Target, a P-II family nitrogen regulator from a Deltaproteobacteria bacterium: MKMIWAVVRWDRVDGIVQSLKATGVGGCTVSRCRGYGKEWHPYEPAIHGGHERLEIVVEDEQVNAVIDKIVRQAKTSLVGDGLIGVLDLERIIEIKNHIPRPS

Starting antibody Fv (chains numbered sequentially; H: heavy, L: light, target residues unprefixed): VH: EVQLVESGGGLVQPGGSLRLSCAASGFTFSIFNMSWVRQAPGKGLEWVSVIFNDGETYYADSVKGRFTISRHNSKNTLYLQMNSLRAEDTAVYYCARLALAEAVWGQGTTVTVSS VL: DIVMTQSPSFLSASVGDRVTITCRASQGVDDDDVAWYQQKPGKAPKLLIYAAKSLKSGVPSRFSGSGSGTEFTLTISSLQPEDFATYYCQQLDSNGTRTFGQGTKLEIK

Modelled complex:
């Protein structure tokens, strides 16, 4: 399995999440984030939009399709569209059913 | 290595009830949406129901109010409770994991509704 | 709500032919939510095309998908003996429900 790590504009997140849920993508976590990038500069607080992070669990065969879906919904072709990374997920563990090792 | 195996099909009279089961293996069952799809003899595919990983459910109009989809995540099992069965419910019932770029189907279990 | 109507319902063709199957949605659908399946007798369906145009891993390149909005097509560029099957289009509704076309049976001429 893979995890897709994405940072996108906050106003694109709900559309992405809803469409991925409907298509049967395995799991999606959204978090608020702060950071800097190639074109860093402070914005006036009254124009605060920001970015949010998506972490999406997918099967290996789904990676490219999910990337494309995120890009189609997030892309403006302007600075600040965001980034997508793909990580190998060595293991996934369901906390409810996992039995901890003895200490 | 992903597998779905249906069971519980059989012959039942109109108005009767039947419960289908689907045993899932080879993946983390609890995080995926799961579906039932049926196919009447000599006919096309008909989507029946979906249960989301958060427990939300949806049904085709033809079965709404009569069929109930459910899941038991710790047992890796999907269920379809079929009540008030009709002749038109006669079909092979497939358990399926239908997702973007991916589809996994079981072999199907046959339900026959006949007097 | 959305009805998917396939055309033709039955098609007879020879090995090597170019074959096109059309699927029309009763209202506009998102291309990302359209798929094509192949089914052989006694077997479960097999995914061929997802997101209207994207080829599933392991599916021969002679299969292709196209279209947008209300009209979608599956094309087999050079028909092979193993391609004689029934083909279904499928759409995913925004509420998570799915609708299949009625199917197109492709037989050898």
């Amino acid at each position: 399995m893979k995890m897709i790590w994405a940072v996108v504009r906050w106003d694109r997140v709900d559309g992405i999440v809803q469409s991925l849920k409907a298509t049967g993508v395995g799991g999606c976590t959204v978090s608020r984030c702060r950071g800097y990038g190639k074109e860093w500069h402070p914005y006036e607080p009254a124009i605060h939009g920001g970015h949010e992070r998506l972490e999406i669990v997918v099967e290996d065969e789904q990676v490219n399709a999910v990337i494309d879906k995120i890009v189609r919904q997030a892309k403006t072709s302007l600075v600040g569209d965001g980034l997508i990374g793909v990580l190998d997920l060595e293991r996934i563990i369901e906390i409810k059913n996992h039995i901890p090792r003895p200490s | 290595e992903v597998q779905l195996v249906e069971s519980g099909g059989g012959l039942v009279q109109p108005g009767g009830s039947l419960r289908l089961s689907c045993a899932a293996s080879g993946f983390t069952f609890s995080i995926f949406n799961m579906s039932w799809v049926r196919q009447a003899p000599g006919k096309g595919l008909e989507w029946v129901s979906v249960i989301f990983n958060d427990g939300e459910t949806y049904y085709a109009d033809s079965v709404k109010g009569r069929f109930t989809i459910s899941r038991h995540n710790s047992k890796n099992t999907l269920y379809l409770q079929m009540n008030s069965l009709r002749a038109e419910d006669t079909a092979v019932y497939y358990c399926a994991r239908l997702a973007l770029a991916e589809a996994v189907w079981g072999q199907g279990t046959t339900v026959t509704v006949s007097s | 709500d959305i009805v998917m109507t396939q055309s033709p319902s039955f098609l007879s063709a020879s090995v090597g032919d170019r074959v096109t199957i059309t699927c029309r949605a009763s209202q506009g659908v998102d291309d990302d939510d359209v798929a094509w399946y192949q089914q052989k007798p006694g077997k479960a369906p097999k995914l061929l095309i997802y997101a209207a145009k994207s080829l599933k891993s392991g599916v021969p390149s002679r299969f292709s998908g196209s279209g947008s909005g209300t009209e979608f097509t599956l094309t087999i560029s050079s028909l092979q003996p193993e391609d004689f099957a029934t083909y279904y289009c499928q759409q995913l509704d925004s509420n998570g429900t799915r609708t299949f076309g009625q199917g197109t049976k492709l037989e050898i001429k």

All structures and shifts in binding were computed predictions, not laboratory measurements.

Design 1 changed E to Q at position H:56 and D to Y at position L:30. H:E56 had formed a salt bridge with K21, while L:D30 had no lasting contact. The modeled complex suggested tighter binding than with the starting antibody. H:Q56 only grazed K21, L:Y30 brushed Q18 and S19, and neighboring L:D31 gained a hydrogen bond to S19 and took over a salt bridge to K69 from L:D32. A better-seated CDR-L1 may explain the gain. This became the parent, the best design so far and the base for further changes.

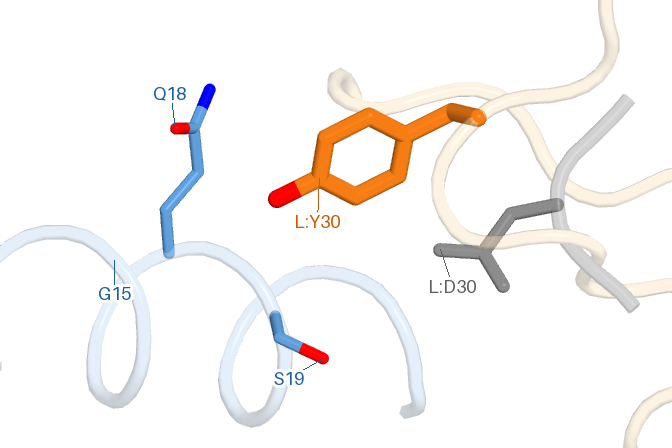
D to Y at position L:30, with the old side chain gray, the new one orange, and target G15, Q18 and S19 blue. Throughout, dashed lines are the polar contacts of just the one model drawn; the text goes by what most predictions agree on, which may be fewer bonds.

Design 2 changed S to E at position H:30, Y to K at L:30, D to Q at L:33 and L to A at L:92. H:S30 had hydrogen-bonded to E94, L:Y30 had brushed Q18 and S19, L:D33 had paired with K69, and L:L92 had rested against A22 and T23. The variant was expected to fall far short of the parent in binding and was dropped. It could not be placed reliably on the target, so no contacts explained the result.

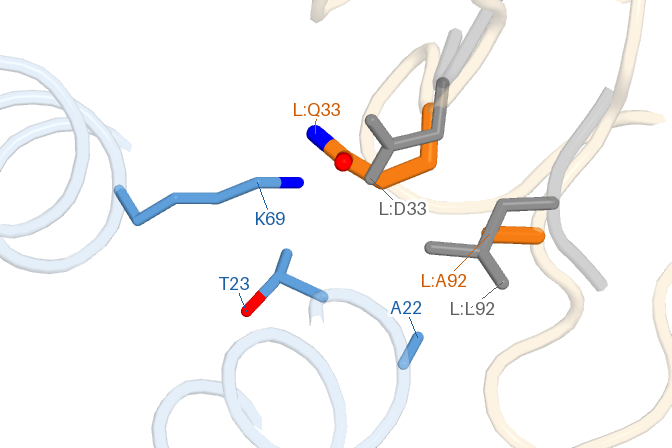
D to Q at position L:33 and L to A at L:92, with target A22, T23 and K69.

Design 3 changed T to I at position H:28 and E to R at H:102. H:T28 had scarcely reached I92, and H:E102 had lain against E61 and Q62, close to the negative charges of E59 and E61. The resulting complex was likely tighter than the parent's. H:I28 settled against I92, and H:R102 formed salt bridges with both glutamates. Turning repulsion into attraction probably helped, as may the added hydrophobic contact. Design 3 became the parent.

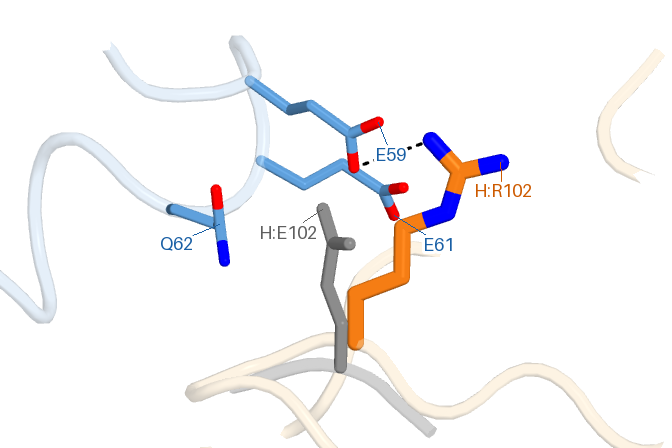
E to R at position H:102, with target E59, E61 and Q62.

Design 4 changed I to R at position H:31, S to D at L:57, L to V at L:92 and S to K at L:94. H:I31 had skimmed M1, V25 and G26, and L:S94 had skimmed Q18 and A22. L:S57 had leaned on E61, and L:L92 on A22 and T23. Given these changes, the antibody was predicted to bind better, and it became the parent. H:R31 lay against V57 and hydrogen-bonded to its backbone, while H:N53 regained a bond to the G26 backbone. The altered light-chain residues made faint contact at most, which pointed to the arginine without isolating it.

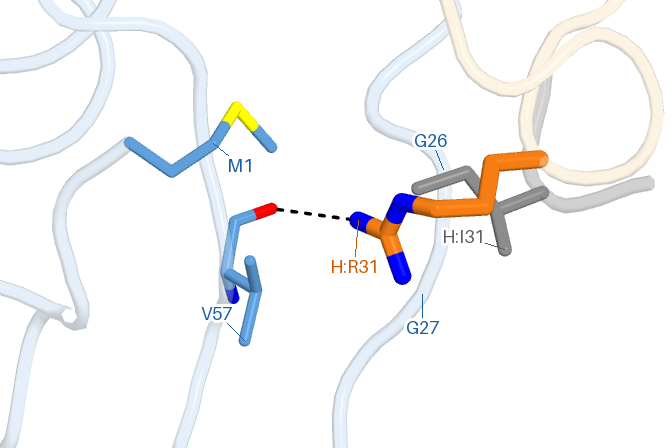
I to R at position H:31, with target M1, G26, G27 and V57.

Design 5 changed M to L at position H:34 and Q back to E at H:56. Neither old residue had kept contact with the target. Predicted affinity seemed to stay about where it was, and the parent was kept. H:E56 recovered its salt bridge with K21, H:L34 stayed off the target, and L:K56 lost its bridge to E61. The gain and loss may have canceled, or K21, already paired with H:D54, may have had little more to offer.

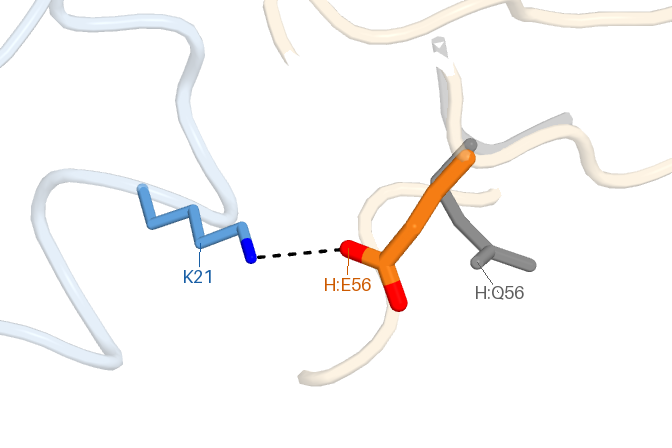
Q to E at position H:56, with target K21.

Design 6 changed L to F at position H:100 and D to S at L:33. H:L100 had nestled among T23, V25, A65, V66 and K69, its backbone hydrogen-bonded to T23 and Q62. L:D33 had touched T23 and paired with K69. The predicted effect on binding was a large impairment, and the parent stood. No trustworthy complex emerged. The rigid ring may not have fitted the leucine's pocket, and serine could not supply the aspartate's charge.

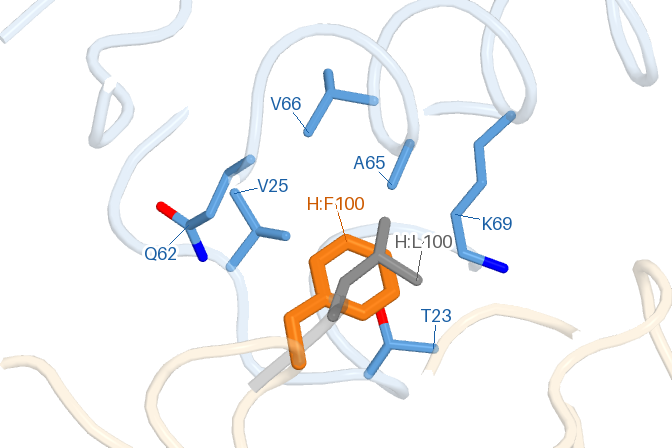
L to F at position H:100, with target T23, V25, Q62, A65, V66 and K69.

Design 7 changed F to N at position H:32 and R to Y at L:98. H:F32 had rested on E59, and L:R98 had lightly touched A22 and T23. The modeled complex suggested looser binding, so neither change was kept. H:N32 only grazed G24, L:Y98 only grazed A22, and the bridge from L:K56 to E61 disappeared. A small polar side chain probably could not replace the ring's broad contact.

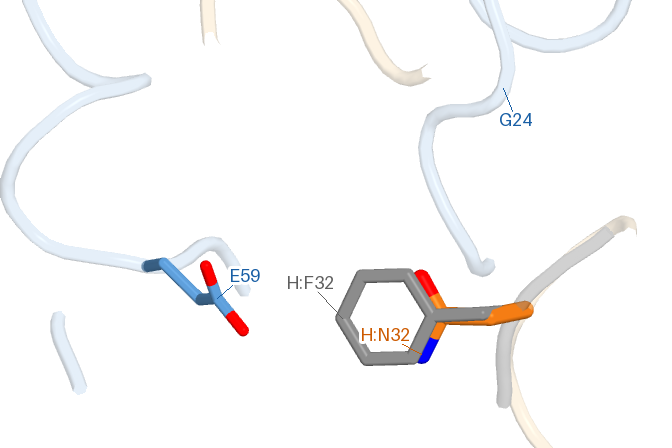
F to N at position H:32, with target G24 and E59.

Design 8 changed R to K at position H:31 and R to I at H:102. H:R31 had bonded to the V57 backbone, and H:R102 had bridged E59 and E61. This variant was expected to trail the parent in binding by a wide margin and was discarded. H:K31 merely brushed G26, H:I102 made no lasting contact, and H:L100 slipped from T23 and A65. Positive charge alone apparently did not secure the V57 bond, while isoleucine offered the glutamates no partner.

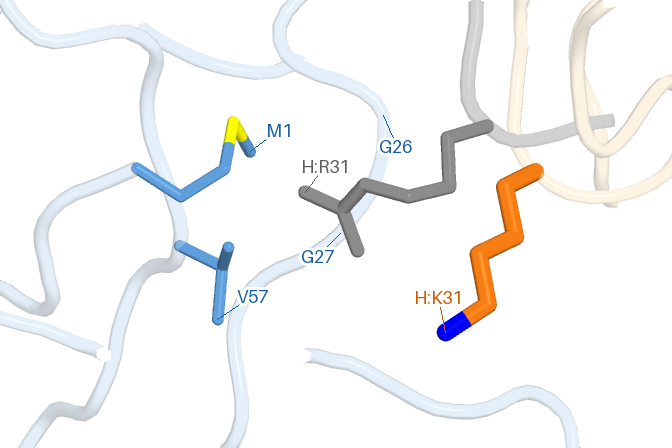
R to K at position H:31, with target M1, G26, G27 and V57.

Design 9 changed F to R at position H:32 and K to N at L:56. H:F32 had lain against E59, and L:K56 had paired with E61. The predicted complex was looser than the parent's, and the changes were dropped. H:R32 nevertheless kept contact with E59, formed a salt bridge with it and hydrogen-bonded to the G24 backbone, whereas L:N56 lost E61. Either that loss dominated, or another arginine was unwelcome where H:R97 and H:R102 already served E59.

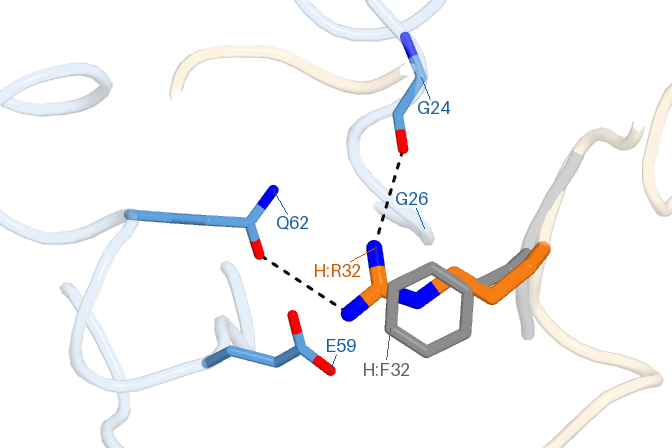
F to R at position H:32, with target G24, G26, E59 and Q62.

Design 10 changed Y to W at position L:50 and S to L at L:54. The framework residue L:Y50 had sat against A65, and L:S54 had just reached D68. So altered, the antibody was predicted to bind far worse, and the parent remained. Both new side chains pressed on D68, and L:W50 retained A65, but L:Y30 lost its packing with Q18, L:D33 left T23, and L:K56 left E61. Hydrophobic bulk beside a charged residue may have displaced the light chain.

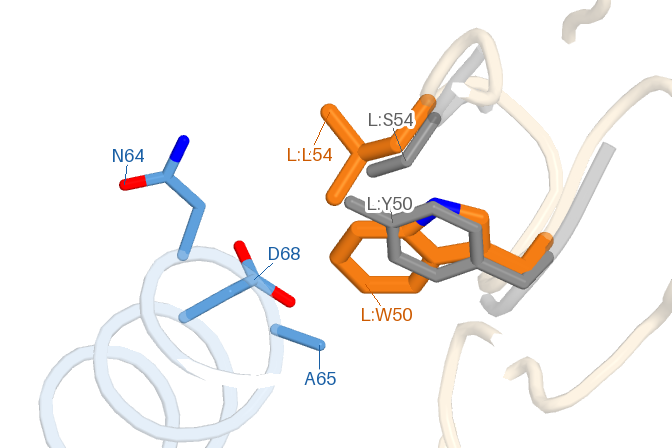
Y to W at position L:50 and S to L at L:54, with target N64, A65 and D68.

Design 11 changed R to H at position H:31, D to E at L:33, G to E at L:96 and R to P at L:98. H:R31 had held V57, and L:D33 had engaged T23 and K69. L:G96 and L:R98 had skimmed A22, the latter also T23. Computed affinity appeared much lower, and nothing was carried forward. The placement was too uncertain to show why, though losing the V57 bond or distorting CDR-L3 with proline was plausible.

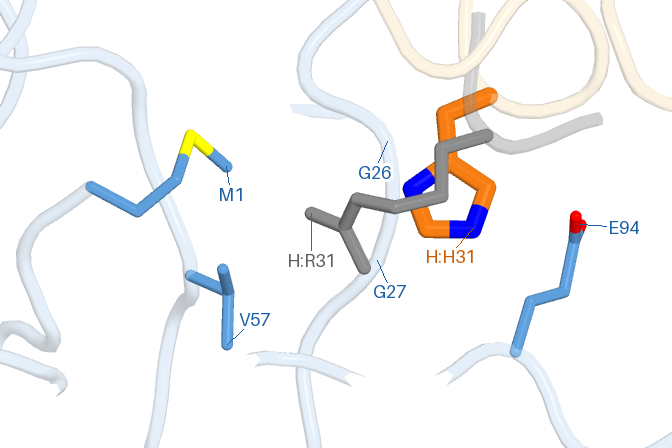
R to H at position H:31, with target M1, G26, G27, V57 and E94.

Design 12 changed R back to I at position H:31 and G to I at L:96. The arginine had bonded to V57, and the glycine had faintly touched A22. The prediction was a probable impairment of binding, so the parent was retained. H:I31 only brushed M1 and G26, and H:D54 lost its bridge to K21. L:I96 and L:Y30 both closed on A22, which seemingly did not make up for the heavy-chain losses.

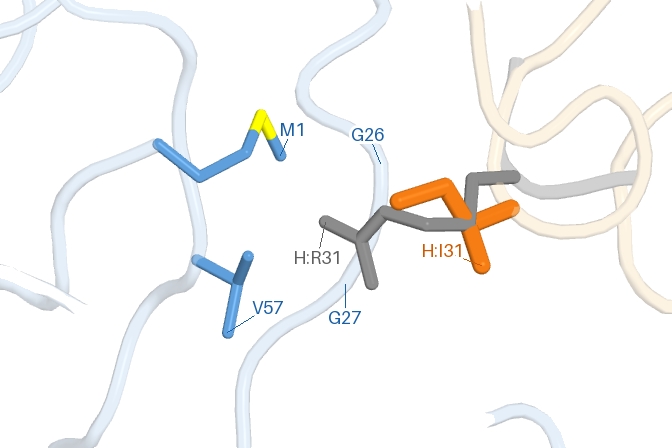
R to I at position H:31, with target M1, G26, G27 and V57.

Design 13 changed R to G at position H:31, A to F at H:101, R to K at H:102 and D to E at L:31. H:R31 had held V57, H:A101 had grazed E61, Q62 and A65, and H:R102 had bridged E59 and E61. L:D31 had hydrogen-bonded to S19 and Q73 and paired with K69 and R72. Modeling suggested much looser binding, and the design was set aside. H:G31 lost V57, H:K102 paired only with E59, and L:E31 touched R72 without a salt bridge. H:F101 pressed against E61, Q62 and A65, perhaps levering out H:L100, which lost V25, V66 and its bond to Q62.

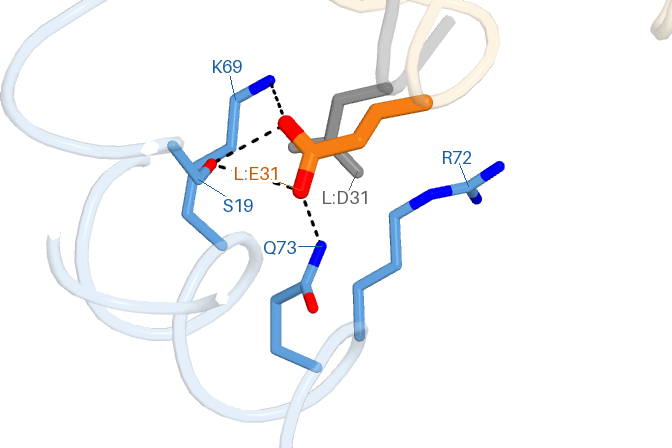
D to E at position L:31, with target S19, K69, R72 and Q73.

Design 14 changed F to I at position H:32 and G to T at L:96. H:F32 had leaned on E59, and L:G96 had just reached A22. The variant was expected to fall short of the parent in binding and was not kept. Neither new residue held a contact, although L:K94 settled against Q18. Hydrophobicity alone seemed insufficient at H:32, where the branched isoleucine lacked the ring's reach.

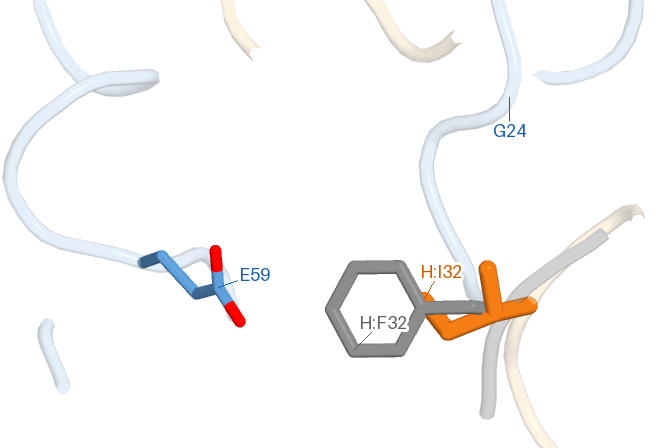
F to I at position H:32, with target G24 and E59.

Design 15 changed I to M at position H:28 and R to M at H:102. H:I28 had rested on I92 and E94, and H:R102 had paired with E59 and E61. The modeled complex was likely far looser, leaving the parent in place. H:M28 only skimmed I92 and E94, H:M102 lost the target, and H:L100 shed the same contacts as in design 8. That recurrence suggested that a nonpolar residue at H:102 unsettled CDR-H3 as well as forfeiting the salt bridges.

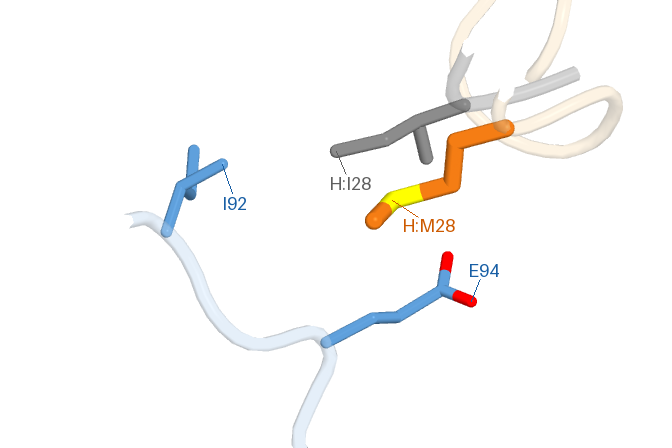
I to M at position H:28, with target I92 and E94.

Design 16 changed N to A at position H:33 and Y back to D at L:30. H:N33 had brushed K21 and G24, while L:Y30, in this parent, had lain against Q18 and S19 and hydrogen-bonded to both. With these changes the antibody was predicted to bind worse, and they were dropped. H:A33 grazed G24, L:D30 made no lasting contact, and L:D31 lost S19 and ceded K69 to L:D32. This reversed the shift in design 1, suggesting that the tyrosine helped position its loop.

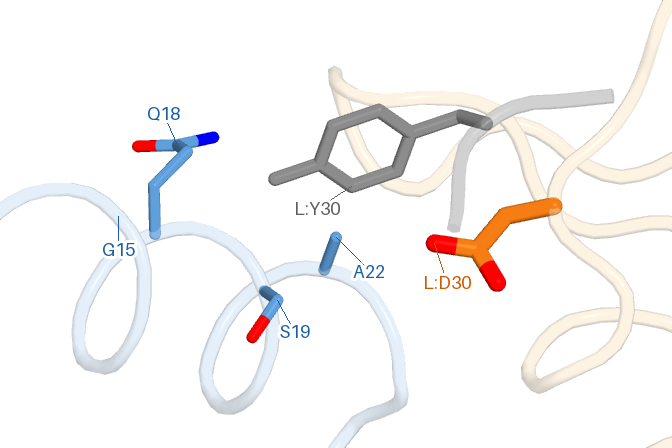
Y to D at position L:30, with target G15, Q18, S19 and A22.

Design 4 was the best overall, predicted to bind far better than the start, with moderate confidence in its interface. Its new residues were H:I28, H:R31, H:Q56, H:R102, L:Y30, L:D57, L:V92 and L:K94.

Final sequence: VH: EVQLVESGGGLVQPGGSLRLSCAASGFIFSRFNMSWVRQAPGKGLEWVSVIFNDGQTYYADSVKGRFTISRHNSKNTLYLQMNSLRAEDTAVYYCARLALARAVWGQGTTVTVSS VL: DIVMTQSPSFLSASVGDRVTITCRASQGVYDDDVAWYQQKPGKAPKLLIYAAKSLKDGVPSRFSGSGSGTEFTLTISSLQPEDFATYYCQQVDKNGTRTFGQGTKLEIK

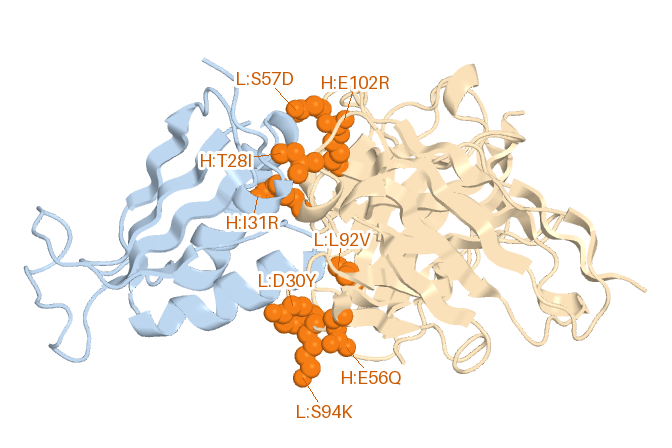
The whole final complex, with the target pale blue, the antibody pale orange, and side chains that differ from the start as orange spheres.

The predictions favored a leucine at H:100, seated among T23, V25, A65, V66 and K69 and flanked by complementary charges. Acidic E59 and E61 suited H:R97, H:R102 and L:K56, while basic K69 and R72 suited aspartates at L:31 to L:33, and K21 suited H:D54. Also favored were an arginine at H:31 to reach the V57 backbone, phenylalanine at H:32 against E59, isoleucine at H:28 against I92, and tyrosine at L:30 against Q18 and S19.

Because changes came in groups, each position's share remained an inference. Designs fared worse in the predictions when they replaced H:R31, H:F32 or L:D33, put a nonpolar residue at H:102, or added bulk at H:100, H:101 or L:50 and L:54. Even swaps that kept the charge, R to K or D to E, lost modeled bonds, so the predictions favored side chains that matched this target in reach and shape as well as charge.